Q: What surface of this GNAT-family acetyltransferase from Ilumatobacter does the 65-residue minibinder cover?

Target: MRAWPSDASVAHLIFTDHQHLPSRDELDDAIAHAIRKGARAIRTSAMFPGAADVVLADGFDVIDRLALLAFDLDTELPELRGEVQLGRLRPWHLTPCSQIDRESFGLLWGNSATSLRDIRHATPSSSSRVARSNDGIIGFAISGAAGDHGYLQRLAVRPDARRRGAGHDLVVDALRWMQRRSADQALVNTGVTNDAALSLYRSLGFVDLTDELVIAERRLT

Starting binder: MTEAERYRRNRIAALRAALAALEEEGVVYLPRFGEGDPGIDYPASPKTREEFREFWRRQLEEALR

A: The binder's long loop lies across target strands bearing L68, Y151 and L187, while its second helix covers target A122 to P124 and A146 to H149. All structures and outcomes here are computed, and none is measured. Each mutant is compared with the parent sequence, the best design so far.

Q: Binder G39 grazes target S45 and A46, and I40 rests on target A46 and N189. True or false: G39P+I40F would boost predicted affinity.

A: True, predicted affinity goes up, and this becomes the parent sequence. P39 meets target W4, and F40 extends to target L66, L68 and L213, although binder K47 loses its salt bridge to target D148. The ring may fill a hydrophobic patch while proline stiffens the loop, but their contributions cannot be separated.

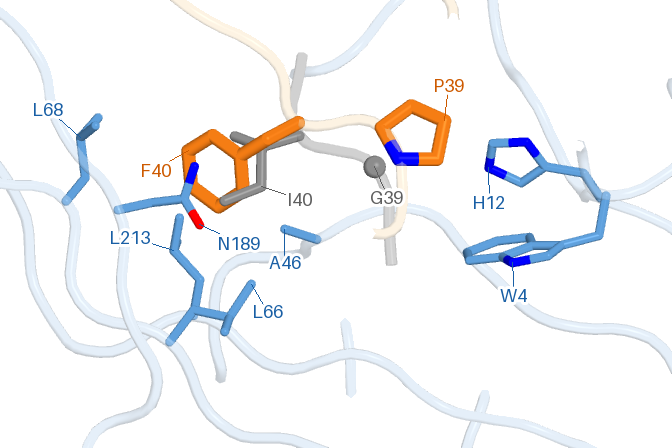
I40F and G39P near target W4, L66, L68 and L213, with old side chains gray, new ones orange and target residues blue. In every panel, a dashed line is a polar contact in that particular model; the text follows the consensus of the predictions, so the two can differ.

Q: Binder E25 touches target T16, near the like-charged D17, and P38 lies against target W109 and I215. Does E25L+P38S improve binding over the parent sequence?

A: Yes, modelled binding improves, and both edits carry forward. L25 settles on target I14, while S38 only brushes the target. Binder W56 and Q59 gain hydrogen bonds to the target backbone. Trading charge repulsion for a hydrophobic contact may explain the gain.

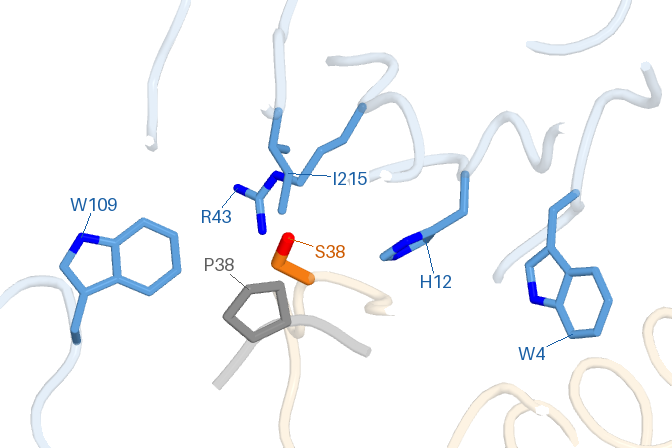
P38S near target R43, W109 and I215.

Q: Binder N10 has no steady contact, and E51 lies on target A146 and G147, hydrogen-bonding to the latter's backbone. Should N10V+E51D go into affinity maturation?

A: Optional; predicted binding seems unaffected, so the parent sequence stays. V10 touches target S6, and binder K47 regains its salt bridge. D51 keeps the backbone bond, suggesting that the shorter acid suffices.

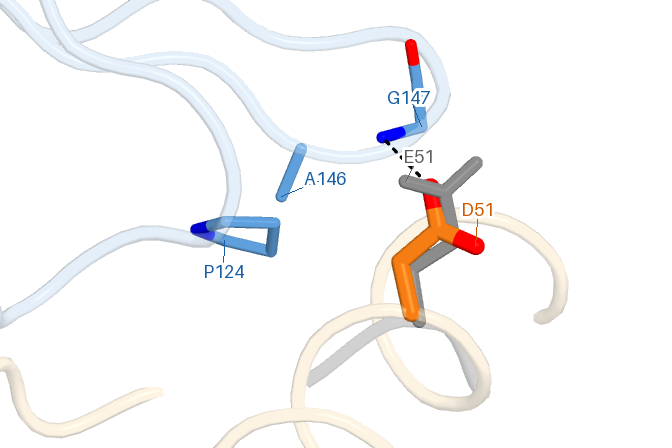
E51D beside target A146 and G147.

Q: Binder R9 makes no lasting contact, while F52 nestles among target T123, P124, A146 and Y151. Is it correct that R9F+F52Q outperforms the parent sequence?

A: Incorrect; it is predicted to underperform badly. F9 finds no partner, and the binder shifts. Q52 bonds to the backbone of target A122 but leaves P124 and Y151, probably a poor exchange for aromatic packing.

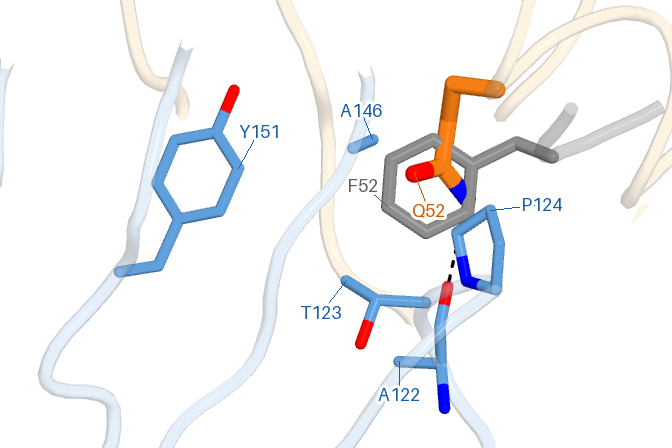
F52Q among target A122, P124 and Y151.

Q: Binder P39 now touches target H12, R43 and S45. Y42 rests on target L68, Y151 and L187 and hydrogen-bonds to N189. Should I prioritize P39A+Y42L?

A: No, expected binding falls. A39 gains a backbone hydrogen bond with target A46, but L42 retains only target Y151. Leucine lacks tyrosine's reach and hydroxyl, which may matter, as may losing proline's rigidity.

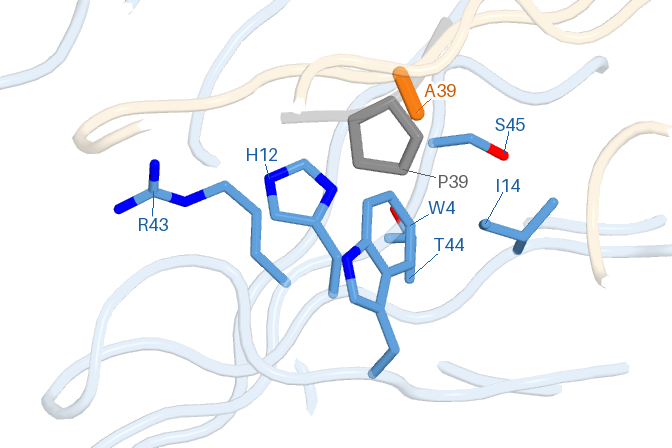
P39A near target H12, R43 and S45.

Q: Binder E35 has no steady partner, and D41 hydrogen-bonds to target H18. True or false: E35D+D41T would boost affinity.

A: False; computed affinity stays level, and neither edit is kept. D35 hydrogen-bonds to target S115, while T41 loses contact. The changes may cancel, or both may matter little.

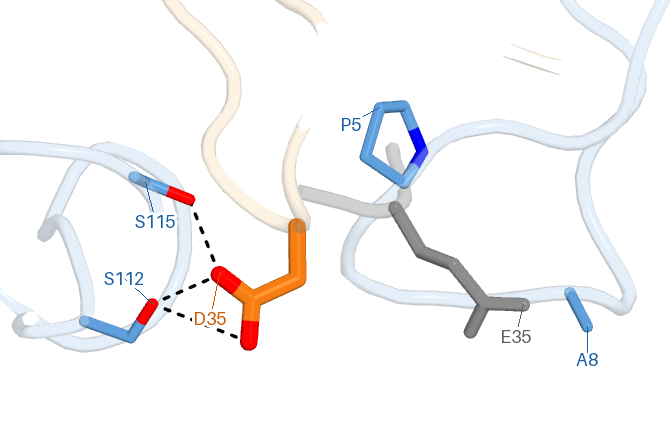
E35D near target S112 and S115.

Q: Binder Y7 hydrogen-bonds to target D118, and F40 sits among target A46, L66, L68, N189 and L213. Does Y7L+F40R bind better than the parent sequence?

A: No, predicted binding declines sharply. L7 loses contact. R40 bonds to target N189 but gives up A46, L68 and L213 and approaches the positive R154. A charge probably suits this hydrophobic patch poorly, though the lost tyrosine could contribute.

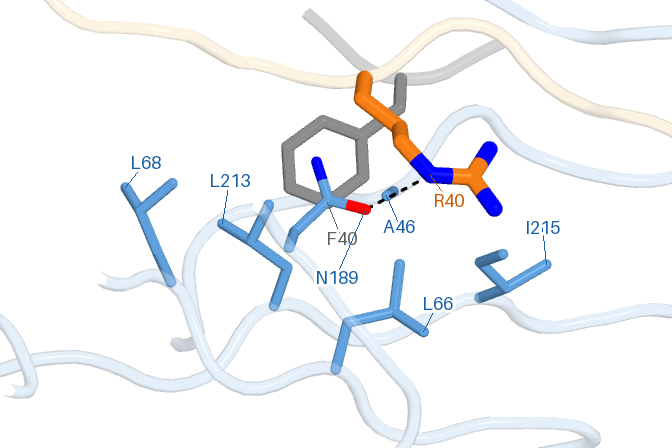
F40R among target L66, L68, N189 and L213.

Q: Binder E24 forms a salt bridge with target R2, and L30 contacts target T123, Y151 and Q153. Should E24Y+L30I go into affinity maturation?

A: No; it seems to undermine modelled binding. Y24 merely skims target T16, whereas I30 keeps leucine's partners and adds target A122. The missing salt bridge is the more visible cost, although isoleucine's branching could also strain the loop.

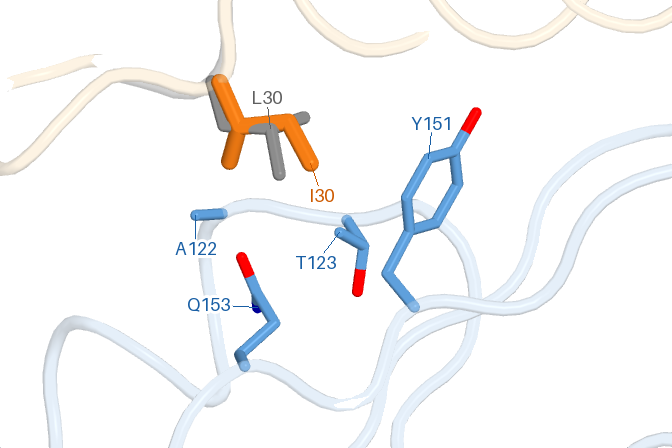
L30I beside target A122, Y151 and Q153.

Q: Binder S38 lightly touches target R43, W109 and I215, and F52 occupies its pocket by target P124 and Y151. Does S38I+F52Y outperform the parent sequence?

A: No, it underperforms by a wide predicted margin. I38 leans on target W109 and I215, and Y52 keeps the ring's contacts while bonding to target Y151. Binder Y42 loses target L68. Added bulk may disturb the loop, but the contacts hardly explain so large a drop.

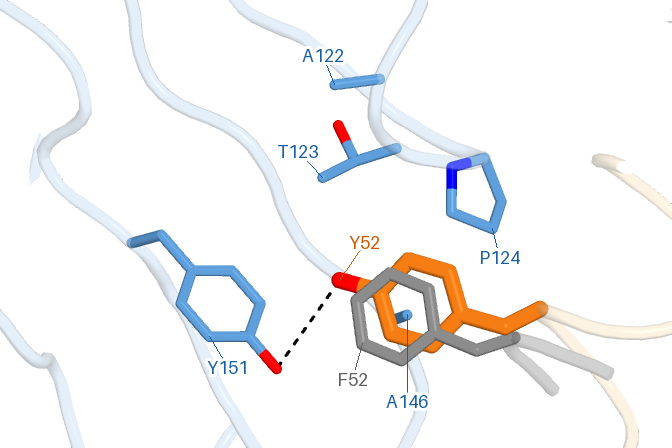
F52Y among target T123, P124, A146 and Y151.

Q: Binder A17 touches target W4. T48 hydrogen-bonds to target H149 and the backbone of A146 and D148. Should I prioritize A17L+T48A?

A: Yes, predicted binding rises, making this the parent sequence. A48 keeps only its packing against target A146. L17 meets target H12, while binder Y29 leaves target W4 for H12 and S45, hydrogen-bonding to the histidine. Better seating around H12 may outweigh threonine's lost bonds, though neither edit is tested alone.

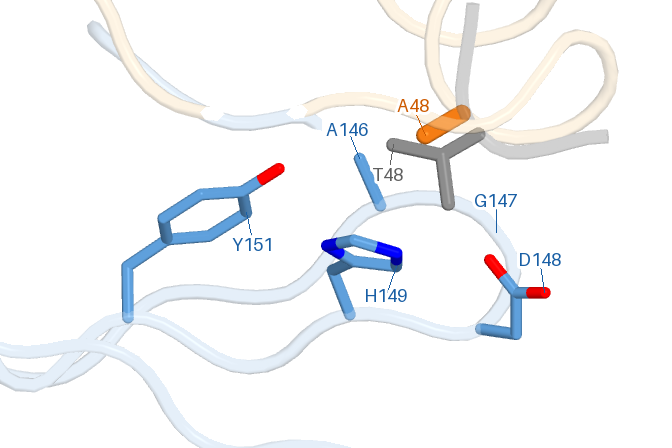
T48A beside target A146, D148 and H149.

Q: Binder R11 grazes target H121, and L30 now rests on target A122 and Q153. True or false: R11F+L30Q would boost affinity.

A: False; expected affinity drops steeply. F11 has no stable contact, Q30 only skims its neighbours, and binder R32 loses its hydrogen bond to target Q153. A polar side chain may anchor the loop less well than leucine.

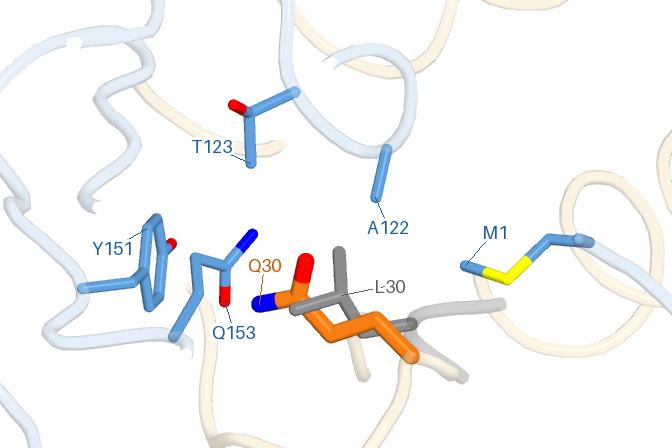
L30Q near target A122, Y151 and Q153.

Q: Binder P31 sits against target A122. With R11 again starting at the edge of target H121, does R11E+P31D improve binding?

A: No, computed binding declines greatly. Neither acid holds a contact, the binder moves, and its Y29 leaves target H12 and S45. Proline may help shape the loop, but both mutants lacking R11 fare badly, so the arginine could matter too.

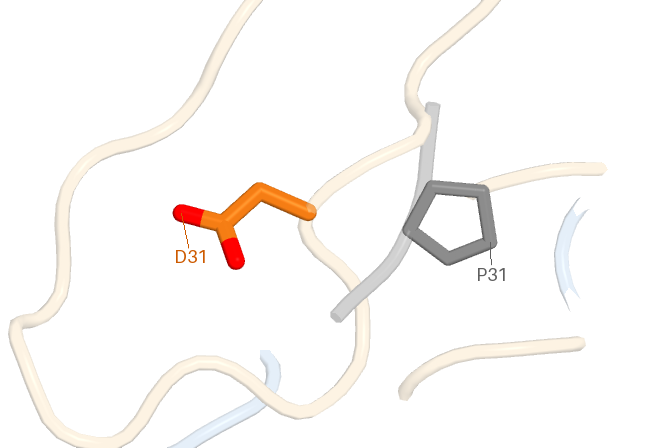
P31D with the old binder laid onto the new pose, and no target residue close enough to draw.

Q: Binder A14 has no steady contact, and F52 lies between target P124 and Y151. Should A14V+F52W go into affinity maturation?

A: No; it seems to undermine predicted binding severely. V14 reaches target W4 and P5, and W52 adds target A122 and a hydrogen bond to Y151. Yet the binder shifts, and its P31 and R32 lose contacts. Either larger side chain may push the loop out of place.

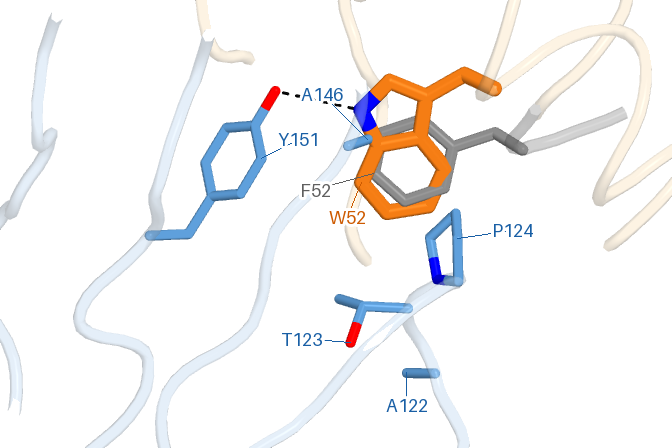
F52W among target A122, P124 and Y151.

Q: Binder F33 covers target D118, H121 and A122, while Y42 spans target L68, Y151 and L187 and bonds to N189. Does F33Q+Y42V outperform the parent sequence?

A: No, its modelled performance is far poorer. Q33 bonds to target D118 but loses the packing, V42 scarcely reaches target L68 and L187, and the binder repositions. Removing both rings probably leaves the loop poorly anchored.

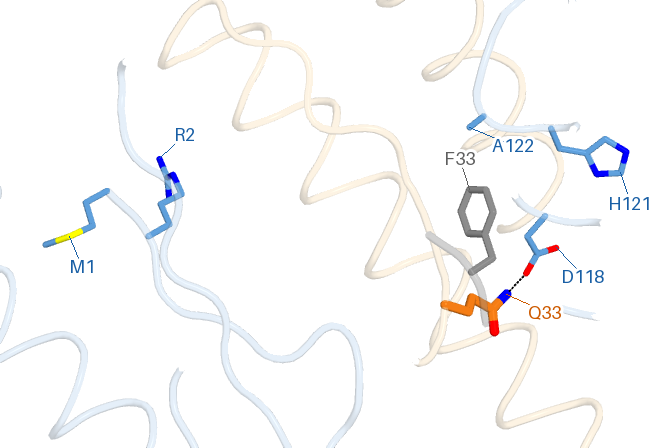
F33Q near target D118, H121 and A122.

Q: Binder I12 makes no consistent contact. Y29 hydrogen-bonds to target H12 and lies against I14 and S45. Should I prioritize I12F+Y29I?

A: No, expected binding falls a long way. F12 finds no partner, and I29 ends up by target A30, H33 and I42 in an altered pose. Binder L17 and L25 lose their contacts, suggesting that tyrosine helps hold this region, although F12 might disturb the binder's own fold.

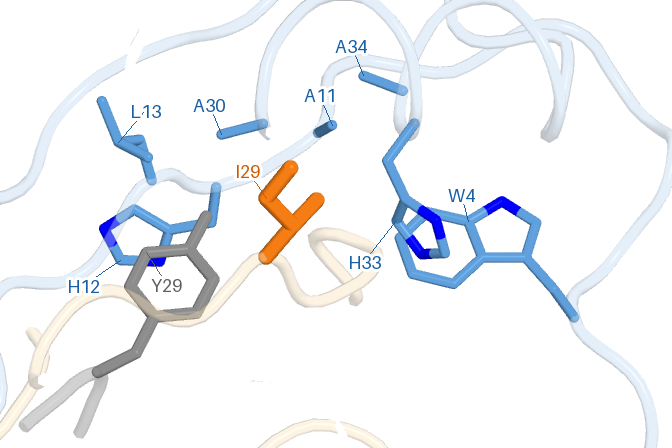
Y29I near target H12, A30 and H33, with the old binder laid onto the new pose.

Q: Binder A21 brushes target I14, and F52 contacts target T123, P124, A146 and Y151. True or false: A21R+F52Q would boost affinity.

A: False; predicted affinity plunges. R21 only grazes target F15, and Q52 again trades target P124 and Y151 for a backbone bond to A122. The binder shifts with both F52Q mutants, which points toward their shared edit without isolating it.

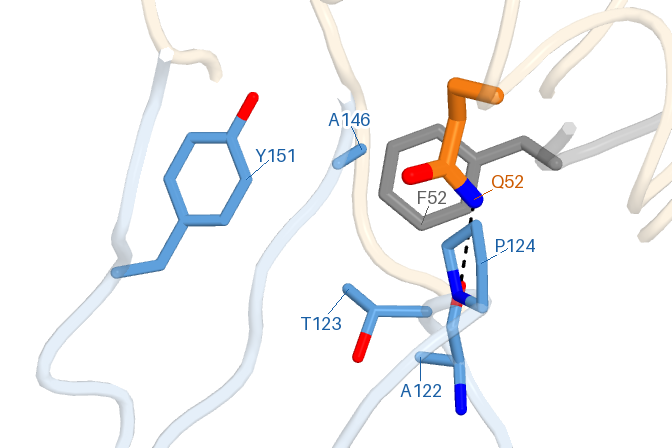
F52Q beside target A122, T123 and A146.

Q: Binder A14 lacks a steady partner, and S38 skims target R43 and W109. Does A14K+S38L improve on the parent sequence?

A: No, modelled binding is much weaker. K14 touches target W4, and L38 meets target R43, D64 and I215, but the binder moves and its L17 and Y29 leave target H12. Crowding at either edited position is plausible.

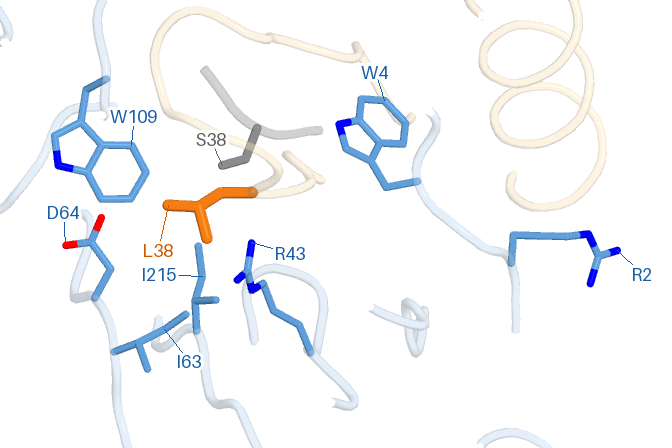
S38L near target R43, D64 and I215.

Q: Binder A21 lightly touches target I14, and F55 lies along target H121 through P124. Should A21L+F55P go into affinity maturation?

A: No; it seems to weaken predicted binding greatly. L21 rests on target I14, but P55 retains only target P124, and binder Y29 loses target H12. Proline removes a broad aromatic contact and probably distorts the second helix.

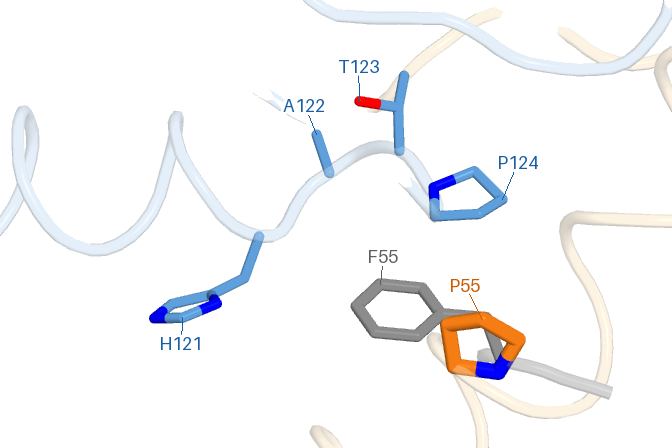
F55P alongside target H121 through P124.

Q: Which design comes out best?

A: The one carrying A17L+E25L+P38S+G39P+I40F+T48A, which has a confidently modelled interface and is predicted to bind far better than the start.

Final binder: MTEAERYRRNRIAALRLALAALEELGVVYLPRFGEGDSPFDYPASPKAREEFREFWRRQLEEALR

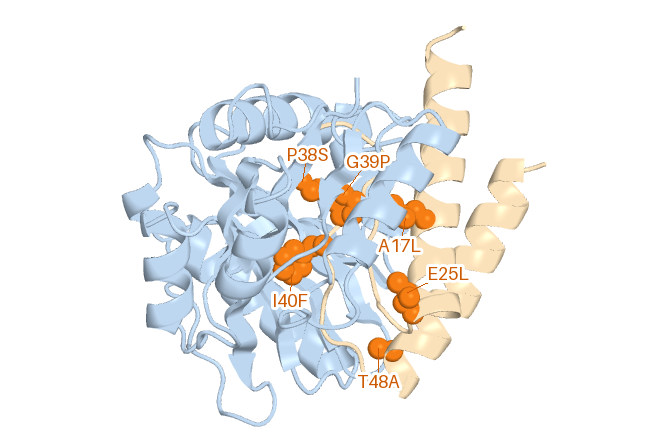
The final complex, with the target pale blue, the binder pale orange and side chains differing from the start as orange spheres.

Q: What does this target want from a binder?

A: With the caution that every edit comes paired, the predictions favor aromatic anchors. In the binder's loop, these are Y29 at target H12, F33 at target H121 and A122, F40 at target L66 and L213, and Y42 across target L68, Y151 and L187. On its second helix, F52 and F55 cover the region around target P124.

They also favor leucines at binder 17 and 25, facing target H12 and I14, along with L30, prolines at 31 and 39, and small residues at 14, 38 and 48. Binder Y7 and E24 seem worth keeping for their polar bonds, while 35 and 51 appear to accept either acid.

The predictions argue against polar or smaller replacements for the anchors, tyrosine or tryptophan at binder 52, an acid near target D17, and proline within the second helix. An added hydrogen bond does not appear to make up for lost hydrophobic packing.